# Mutating an antibody Fv against a bacterial Lcl C-terminal domain

The starting design was an antibody Fv modelled against a bacterial Lcl C-terminal domain-containing protein. All structures and outcomes here were computed, and none was tested by experiment. Numbering is sequential along each chain.

Target: MEERFIVEKDKVVLDKQTGLMWQRGASTDRIVWKDGFEYIQKLNADNFGGYIDWRYPTKEELASLIVPDENRISGLYIDPVFEKQRNCWSSTQCEGHGHQACYADFYYGDMYVVEENYANFFVRAVRTGNGD

Starting design: VH: EVQLVQSGAEVKKPGSSVKVSCKASGGTFSKYVISWVRQAPGQGLEWMGVIILIFGTINYAQKFQGRVTITADESTSTAYMELSSLRSEDTAVYYCARNGEYSYNILSFYYWGQGTLVTVSS VL: NFMLTQPHSVSESPGKTVTISCTRSSGSKKRPNFQWYQQRPGSAPTTVIYDDGERPSGVPDRFSGSIDSSSNSASLTISGLKTEDEADYYCQSSDLKLYTAVFGGGTKLTVL

Folding the sequences together gives this model.
């Protein structure tokens, strides 16, 4: 059975199931939701992993990294090929009372919503793989 | 310092309503998640509902839906729980509780008020 | 909607270790969340464990909490039991998508 995740140069992960490519890590610090857009701009300006088309993932893209079973060593619901950031922002907002944004919690293995200025989480960038 | 200070004990007749207050201090009130929990004599803790001020959301336990109203006044940093159509089985100590600033679980009852005894008797 | 089941009572001698279980009636394979509260007679509850295993300031390290995701359960462990630990203990869990919370029925701890 072929591996789902292929690591490139210790920095980038190809997900063969979705065709998406991800940072293996994330932002250095936890940041407020709106600062994630500046993080993505910096990542592209730095040609991270040799690419310039990184994006802030949608909740659906980020949810695709959540696996059914926790890893027995890390205790996280993400493949251990990824660095162990527990909480990651998505770019997806929900309108309503206040400004709410969606995030992943890999310790609980699900997607949640919080007011965007309430919390600081990591950002793990995504791009669409081209088959290059 | 964090404190949750509740209003005093009340004696009510069946069919009436009670409104319990919970004044919160020691932080930014608009970020609080405040739940109401009751305990009948000799019984366990029972969650009644929550106001999630940061989201502007109110949610009630199904058992109390239609009888409980939870509100808040940001200018006085006070939450309220009103229970209507009181019955003798509503005799209980009513607590407010709120989330902790270090917890990722917003429905974690890190801080507790002192409790308010409500007695429903004819 | 789910229920939390605790033993009605447990007892143990001073200096020994006791474990109080809490089992969630239903749920996915995903890790449940659990909190633990201590209540002495005539007093409001106080938090002894939050976020599954974290202790508030002032709670001694002889109190510990753990989660077993495979059995959908949590345990509160109290080592070096003292007579002052005699109290009711409640587990609590929440559904953070529906914004609901549930308490277990409580466990009376007797220290003999």
């Amino acid at each position: 059975m072929e591996e789902r995740f292929i690591v490139e140069k210790d920095k980038v992960v190809l997900d063969k199931q979705t065709g998406l490519m991800w940072q293996r890590g994330a932002s250095t610090d936890r940041i407020v939701w709106k600062d994630g857009f500046e993080y993505i701009q910096k990542l592209n300006a730095d040609n991270f992993g040799g690419y310039i088309d990184w994006r802030y993932p949608t909740k659906e893209e980020l949810a695709s990294l959540i696996v059914p079973d926790e890893n027995r060593i890390s205790g996280l619901y993400i493949d251990p090929v990824f660095e162990k950031q527990r909480n990651c922002w998505s770019s997806t907002q929900c309108e309503g009372h206040g400004h709410q944004a969606c995030y992943a919690d890999f310790y609980y293995g699900d997607m949640y919503v919080v007011e965007e200025n309430y919390a600081n989480f990591f950002v793990r960038a995504v791009r669409t793989g081209n088959g290059d | 310092e964090v404190q949750l200070v509740q209003s005093g004990a009340e004696v009510k007749k069946p069919g009436s309503s009670v409104k319990v207050s919970c004044k919160a201090s020691g932080g930014t009130f608009s970020k609080y998640v405040i739940s109401w929990v009751r305990q009948a004599p000799g019984q366990g803790l029972e969650w009644m509902g929550v106001i999630i001020l940061i989201f502007g959301t109110i949610n009630y336990a199904q058992k109390f839906q239609g009888r409980v109203t939870i509100t808040a006044d940001e200018s006085t940093s006070t939450a309220y729980m009103e229970l209507s159509s009181l019955r003798s089985e509503d005799t209980a100590v009513y607590y407010c509780a709120r989330n902790g600033e270090y917890s990722y679980n917003i429905l974690s009852f890190y801080y507790w008020g002192q409790g308010t005894l409500v007695t429903v008797s004819s | 909607n789910f229920m939390l089941t605790q033993p009605h009572s447990v007892s143990e001698s001073p200096g020994k270790t006791v474990t109080i279980s809490c089992t969630r009636s239903s749920g996915s394979k995903k890790r449940p969340n659990f909190q633990w509260y201590q209540q002495r007679p005539g007093s409001a509850p106080t938090t002894v464990i939050y976020d599954d295993g974290e202790r508030p300031s002032g709670v001694p390290d002889r109190f510990s909490g753990s989660i077993d995701s495979s059995s959908n359960s949590a345990s509160l462990t109290i080592s070096g039991l003292k007579t002052e630990d005699e109290a009711d203990y409640y587990c609590q869990s929440s559904d953070l998508k529906l914004y609901t919370a549930v308490f277990g029925g409580g466990t009376k701890l007797t220290v003999l």

Light-chain Arg31, in CDR-L1, formed a salt bridge with target Glu70, hydrogen-bonded to the target backbone at Gly75 and Tyr107, and lay against target Tyr77, Tyr107 and Tyr108. In CDR-L3, Leu96 touched target Tyr112 and Lys97 paired with target Asp110. Heavy-chain Ile54 and Phe55, in CDR-H2, covered the target strand around Val113 to Glu115, while Tyr104, in CDR-H3, met target Phe121.

## Step 1

Predicted binding after heavy-chain Phe55Tyr and light-chain Leu96Ser was worse than that of the starting design. Phe55 had rested on target Gln100, Val113 and Val114, and Leu96 on target Tyr112. The variant could not be placed reliably, leaving each mutation's role unclear.

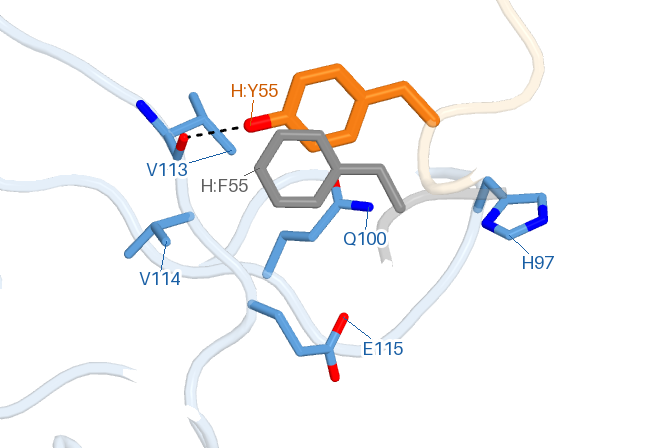
Heavy-chain Phe55Tyr near target Gln100, Val113 and Val114, with the old side chain gray, the new one orange and target residues blue. Throughout, dashed lines are the polar contacts of just the one model drawn; only those that persist from model to model count as bonds in the text.

## Step 2

For heavy-chain Lys31Ile/Ile54Asn and light-chain Arg31Met, computed binding was much lower, with no dependable pose. Methionine lacks the charge that paired Arg31 with target Glu70, and asparagine offers less nonpolar surface than Ile54 had laid against target Glu115 and Tyr118. Either may have mattered.

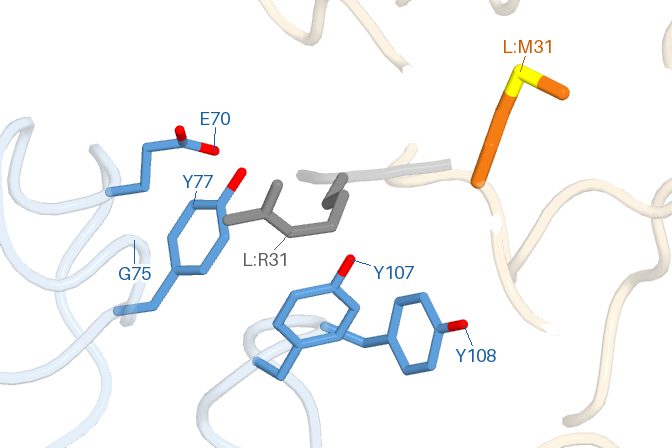
Light-chain Arg31Met laid onto the earlier pose, near target Glu70, Tyr77 and Tyr107.

## Step 3

The model estimated that heavy-chain Phe55Ser/Gly56Phe and light-chain Asn33Glu left binding about the same. Ser55 traded the ring's packing for a hydrogen bond to target Glu115, Phe56 found no lasting partner, and Glu33 stayed against target Tyr108. New contacts from heavy-chain Tyr104 to target Arg30 and Asn87 may have helped compensate. The starting design was retained.

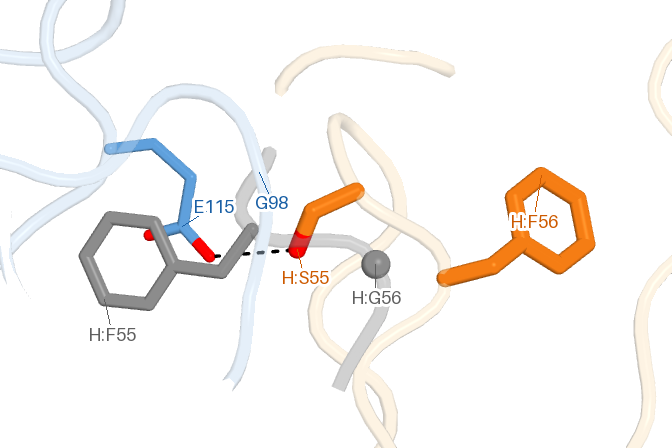
Heavy-chain Phe55Ser/Gly56Phe near target Gly98 and Glu115, with the old binder laid onto the new pose.

## Step 4

Under heavy-chain Tyr104Ser and light-chain Tyr99Met, predicted affinity fell sharply, and the pose was unresolved. Tyr104 had leaned on target Phe121, whereas Tyr99 had only grazed target Val113. Losing the ring at 104 was therefore the likelier cause, though it was not tested alone.

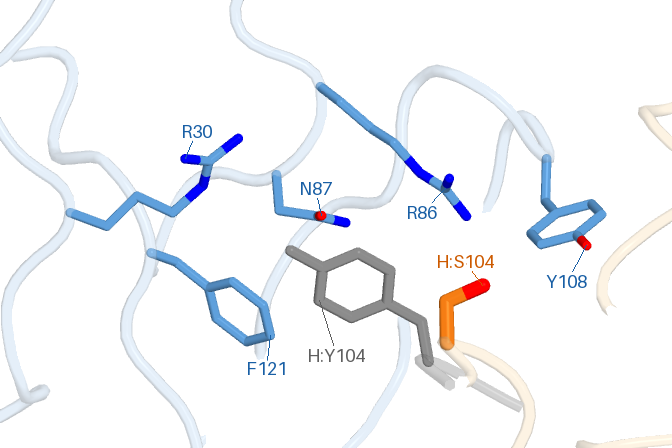
Heavy-chain Tyr104Ser laid onto the earlier pose, near target Arg86 and Phe121.

## Step 5

With heavy-chain Lys31Ser/Phe55Tyr and light-chain Leu96Arg in place, the binder was predicted to far outperform the running best. Tyr55 kept a ring against target Gln100 and added a hydrogen bond to the backbone of target Glu115. Arg96 lay along target Tyr108 and Tyr112, hydrogen-bonded to target Tyr103 and formed a salt bridge with target Asp105, despite the like charge of target Arg86 nearby. Ser31 made no persistent contact.

Tyr55 had also appeared in step 1, so the difference presumably came from heavy-chain position 31 or light-chain position 96. All three mutations were carried forward.

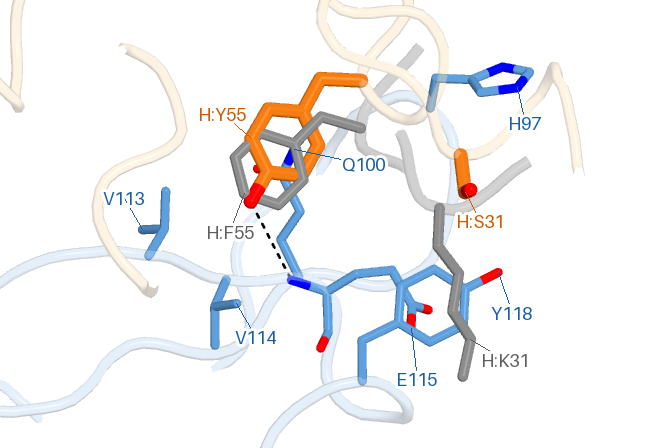
Heavy-chain Lys31Ser/Phe55Tyr near target Gln100, Glu115 and Tyr118.

## Step 6

Heavy-chain Ile54Tyr and light-chain Pro32Tyr/Asn33Phe made the binder far inferior to the running best in modelled binding. Ile54 had touched target Glu115 and Tyr118, and both light-chain residues had bordered target Tyr108. Three added rings may have crowded these sites, but no trustworthy pose emerged to show it.

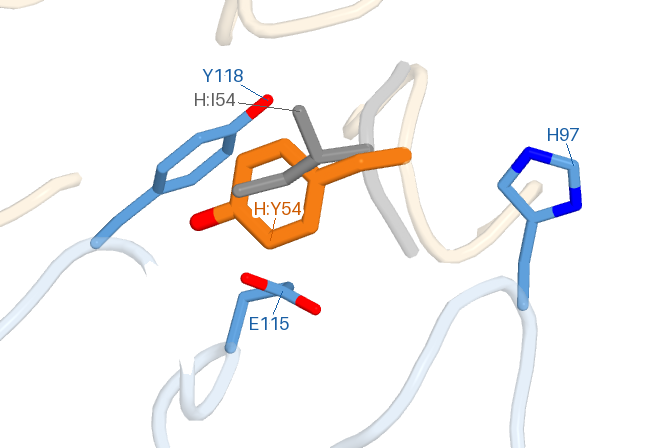
Heavy-chain Ile54Tyr laid onto the earlier pose, near target His97, Glu115 and Tyr118.

## Step 7

Expected binding after heavy-chain Tyr55His and light-chain Lys29His/Arg31Leu was far worse than that of the running best, and placement was uncertain. Leucine could not reproduce the salt bridge or side-chain hydrogen bonds of Arg31, echoing step 2. Altering the ring against target Gln100 and Glu115 may also have contributed.

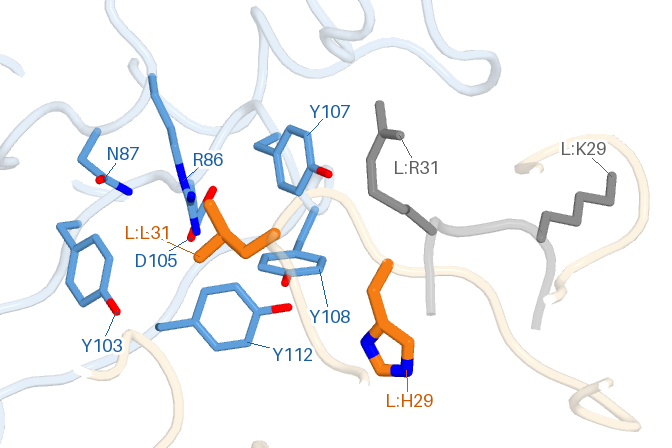
Light-chain Lys29His/Arg31Leu laid onto the earlier pose, near target Tyr107 and Tyr108.

## Step 8

For heavy-chain Tyr102Gly and light-chain Asn33Asp, predicted binding was lower. Asp33 met target Tyr108 as asparagine had, and Tyr102 had no regular contact to lose. Direct contacts explained little, though glycine may have loosened CDR-H3.

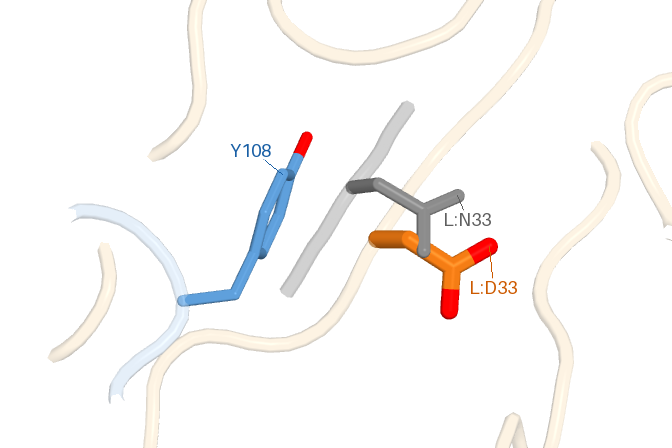
Light-chain Asn33Asp beside target Tyr108.

## Step 9

The model estimated that heavy-chain Leu53Thr and light-chain Asn33Asp boosted binding. Position 53 remained without a firm contact and Asp33 stayed on target Tyr108, so the effect seemed indirect. Heavy-chain Ser30 gained a hydrogen bond to target Glu115, and heavy-chain Tyr104 spread onto target Val114 and Ala119. Light-chain Arg96 no longer sat close to target Arg86, although light-chain Lys30 and Asp52 gave up hydrogen bonds.

Step 8 had shared Asp33, which pointed to the heavy-chain mutations as the difference. Leu53Thr and Asn33Asp both joined the running best.

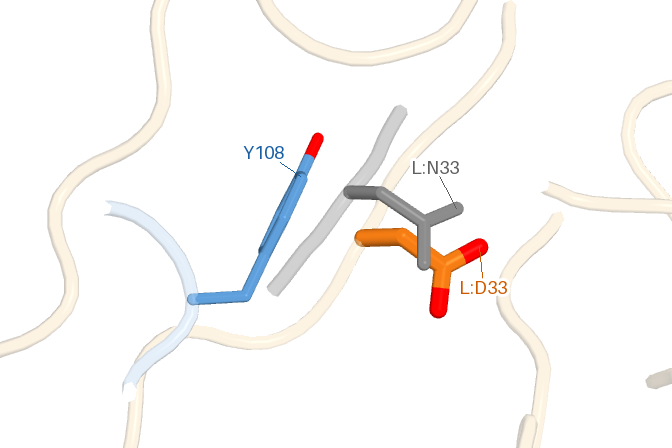
Light-chain Asn33Asp next to target Tyr108.

## Step 10

Under heavy-chain Ser103Gly and light-chain Asp52Asn/Arg96Leu, computed affinity dropped steeply and the pose shifted. Asp52, in CDR-L2, had formed a salt bridge with target Arg86, whereas neutral Asn52 hydrogen-bonded to target Tyr107. Leu96 still touched target Tyr112. The lost charges were plausible causes, but heavy-chain contacts with target Gln100 and Val114 disappeared too.

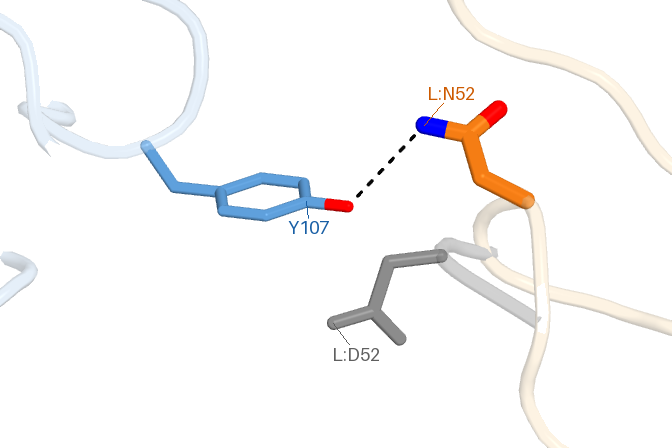
Light-chain Asp52Asn near target Tyr107, with the old binder laid onto the new pose.

## Step 11

With heavy-chain Tyr55Asn/Ser103Arg in place, the binder was predicted to fall far short of the running best. Asn55 replaced ring packing against target Gln100 with a hydrogen bond, perhaps a poor exchange. Arg103 added a charge with no regular target partner, and neighbouring Tyr104 left target Val114.

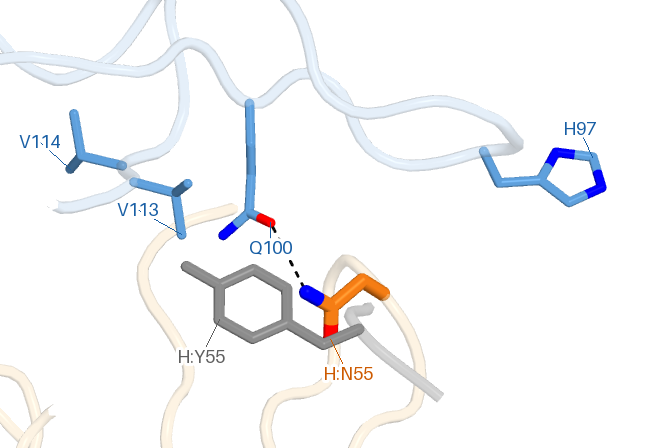
Heavy-chain Tyr55Asn near target Gln100, Val113 and Val114.

## Step 12

Heavy-chain Asn105Ile and light-chain Asp33Asn/Arg96Leu left the binder far inferior to the running best in expected binding. Ile105 reached target Tyr108, and both reverted light-chain residues kept their packing. However, the contacts that heavy-chain Ser30 and Tyr104 had gained in step 9 vanished, which may have outweighed the addition.

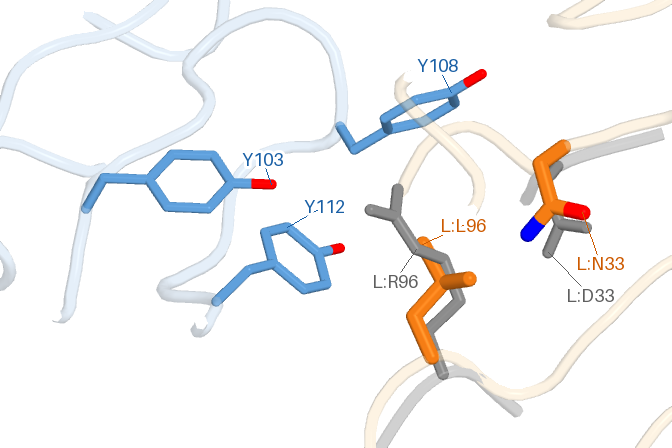
Light-chain Asp33Asn/Arg96Leu near target Tyr103, Tyr108 and Tyr112.

## Step 13

Modelled binding after heavy-chain Ser30Asn/Tyr55Gln and light-chain Arg31Met was far worse than that of the running best, with no convincing pose. The original residues had engaged target Glu115, Gln100 and Glu70, respectively. Every replacement of Arg31 had now accompanied a large loss, though always alongside other mutations.

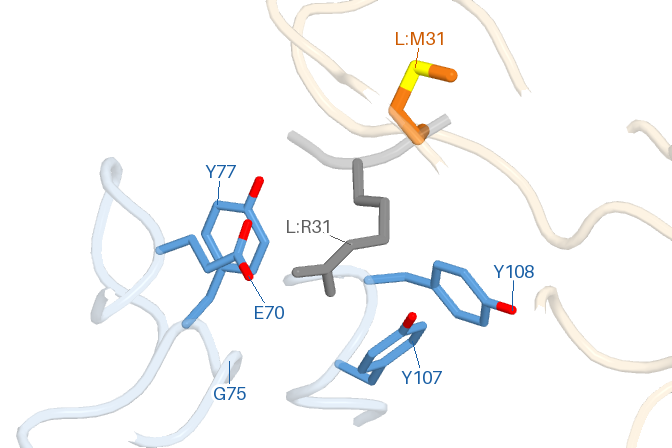
Light-chain Arg31Met near target Glu70, Tyr77 and Tyr108.

## Step 14

For heavy-chain Ile54Tyr/Tyr55Ile and light-chain Lys30Trp, predicted binding was much lower, and the binder's position was unclear. Flexible Lys30 had fitted against target Pro68, Tyr77 and Gly109, where tryptophan may have been too bulky. Ile55 also removed the ring that had met target Gln100.

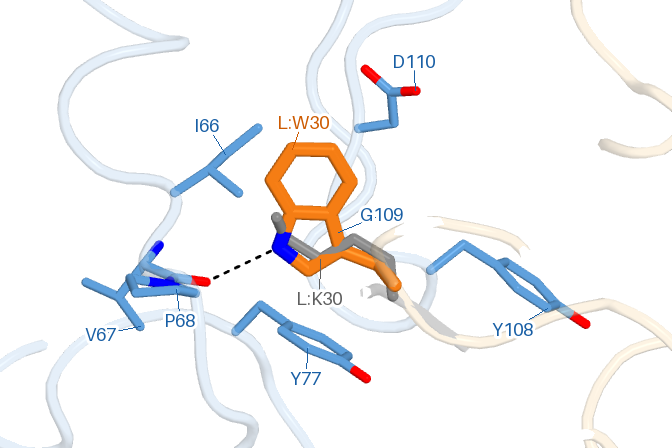
Light-chain Lys30Trp near target Pro68, Tyr77 and Gly109.

## Step 15

The model estimated that heavy-chain Ile58Thr and light-chain Ala101Val greatly diminished binding. Neither position held a target contact before or after, yet heavy-chain Ser30, Tyr55 and Tyr104 lost interactions with target Glu115, Gln100 and Val114. The mutations may have disturbed the support for the binding loops.

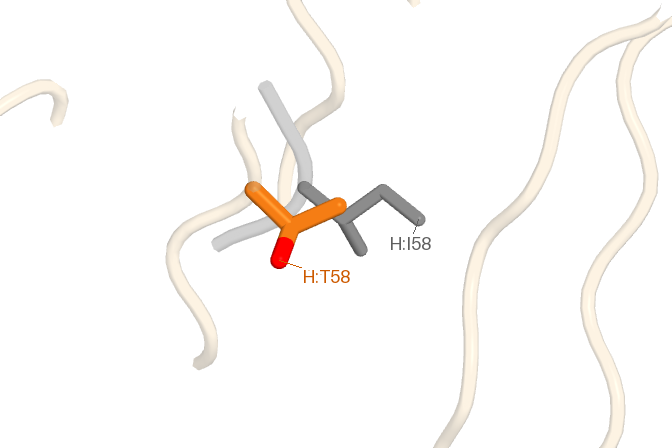
Heavy-chain Ile58Thr, with no target residue close enough to draw.

## Step 16

Under heavy-chain Tyr102Gly and light-chain Ala101Val, expected affinity went down. Position 102 only brushed target Tyr118 with either residue. Despite some new contacts, the step 9 gains at heavy-chain Ser30 and Tyr104 were lost, again suggesting an indirect effect.

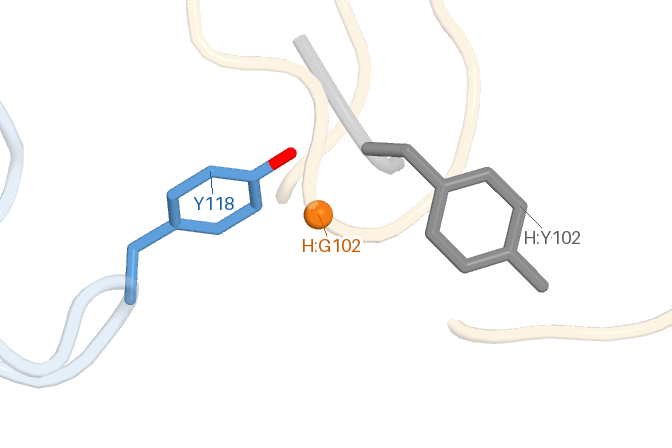
Heavy-chain Tyr102Gly near target Tyr118.

## Step 17

With heavy-chain Ser30Leu/Ser103Ile and light-chain Lys30Gln in place, the binder was predicted to underperform the running best. Leu30 could not keep the serine's hydrogen bond to target Glu115, and Ile103 found no partner. Gln30 touched target Gly109 and Asp110 but left target Pro68 and Tyr77. Light-chain Asp52 also lost its salt bridge, so the cost may have been shared.

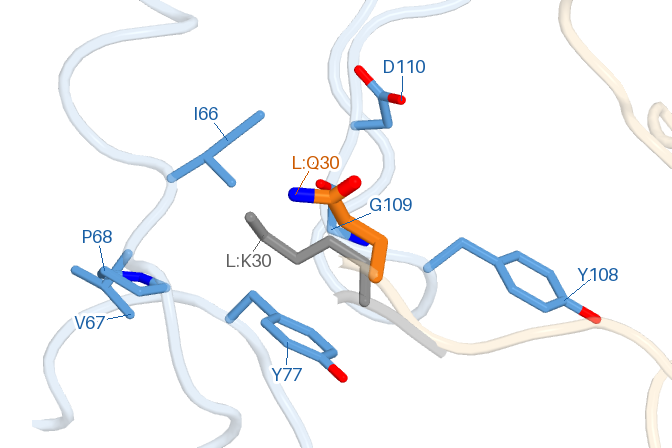
Light-chain Lys30Gln near target Pro68, Tyr77, Gly109 and Asp110.

## The final design

The best design came from step 9 and carried heavy-chain Lys31Ser/Leu53Thr/Phe55Tyr and light-chain Asn33Asp/Leu96Arg. It was predicted to bind far better than the start, with moderate confidence in its interface.

Final design: VH: EVQLVQSGAEVKKPGSSVKVSCKASGGTFSSYVISWVRQAPGQGLEWMGVIITIYGTINYAQKFQGRVTITADESTSTAYMELSSLRSEDTAVYYCARNGEYSYNILSFYYWGQGTLVTVSS VL: NFMLTQPHSVSESPGKTVTISCTRSSGSKKRPDFQWYQQRPGSAPTTVIYDDGERPSGVPDRFSGSIDSSSNSASLTISGLKTEDEADYYCQSSDRKLYTAVFGGGTKLTVL

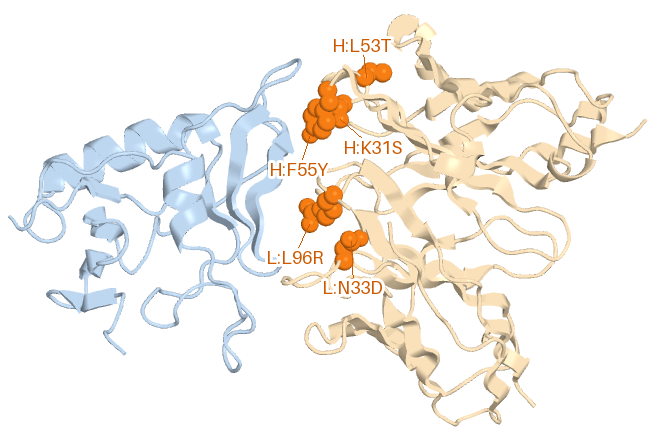
The final complex, with the target pale blue, the binder pale orange and side chains that differ from the start as orange spheres.

## What this target wants

On the light chain, the predictions favored long, positively charged side chains that could lie along target tyrosines or reach acidic residues: Arg31 at target Glu70 and the nearby rings, Lys30 at target Tyr77, Arg96 at target Tyr112, and the unvaried Lys97 at target Asp110. Acidic Asp52 complemented target Arg86, and compact Asp33 sat against target Tyr108.

On the heavy chain, they favored aromatic Tyr55 against target Gln100, aromatic Tyr104 across target Val114, Tyr118, Ala119 and Phe121, and a small hydrogen-bonding Ser30 at target Glu115.

They disfavored variants that removed the charges at light-chain 30, 31, 52 or 96, added rings to CDR-L1 and heavy-chain 54, or put glycine at heavy-chain 102 or 103. Mutations outside the contact surface could also be costly. Because every step combined mutations, these preferences remained inferences.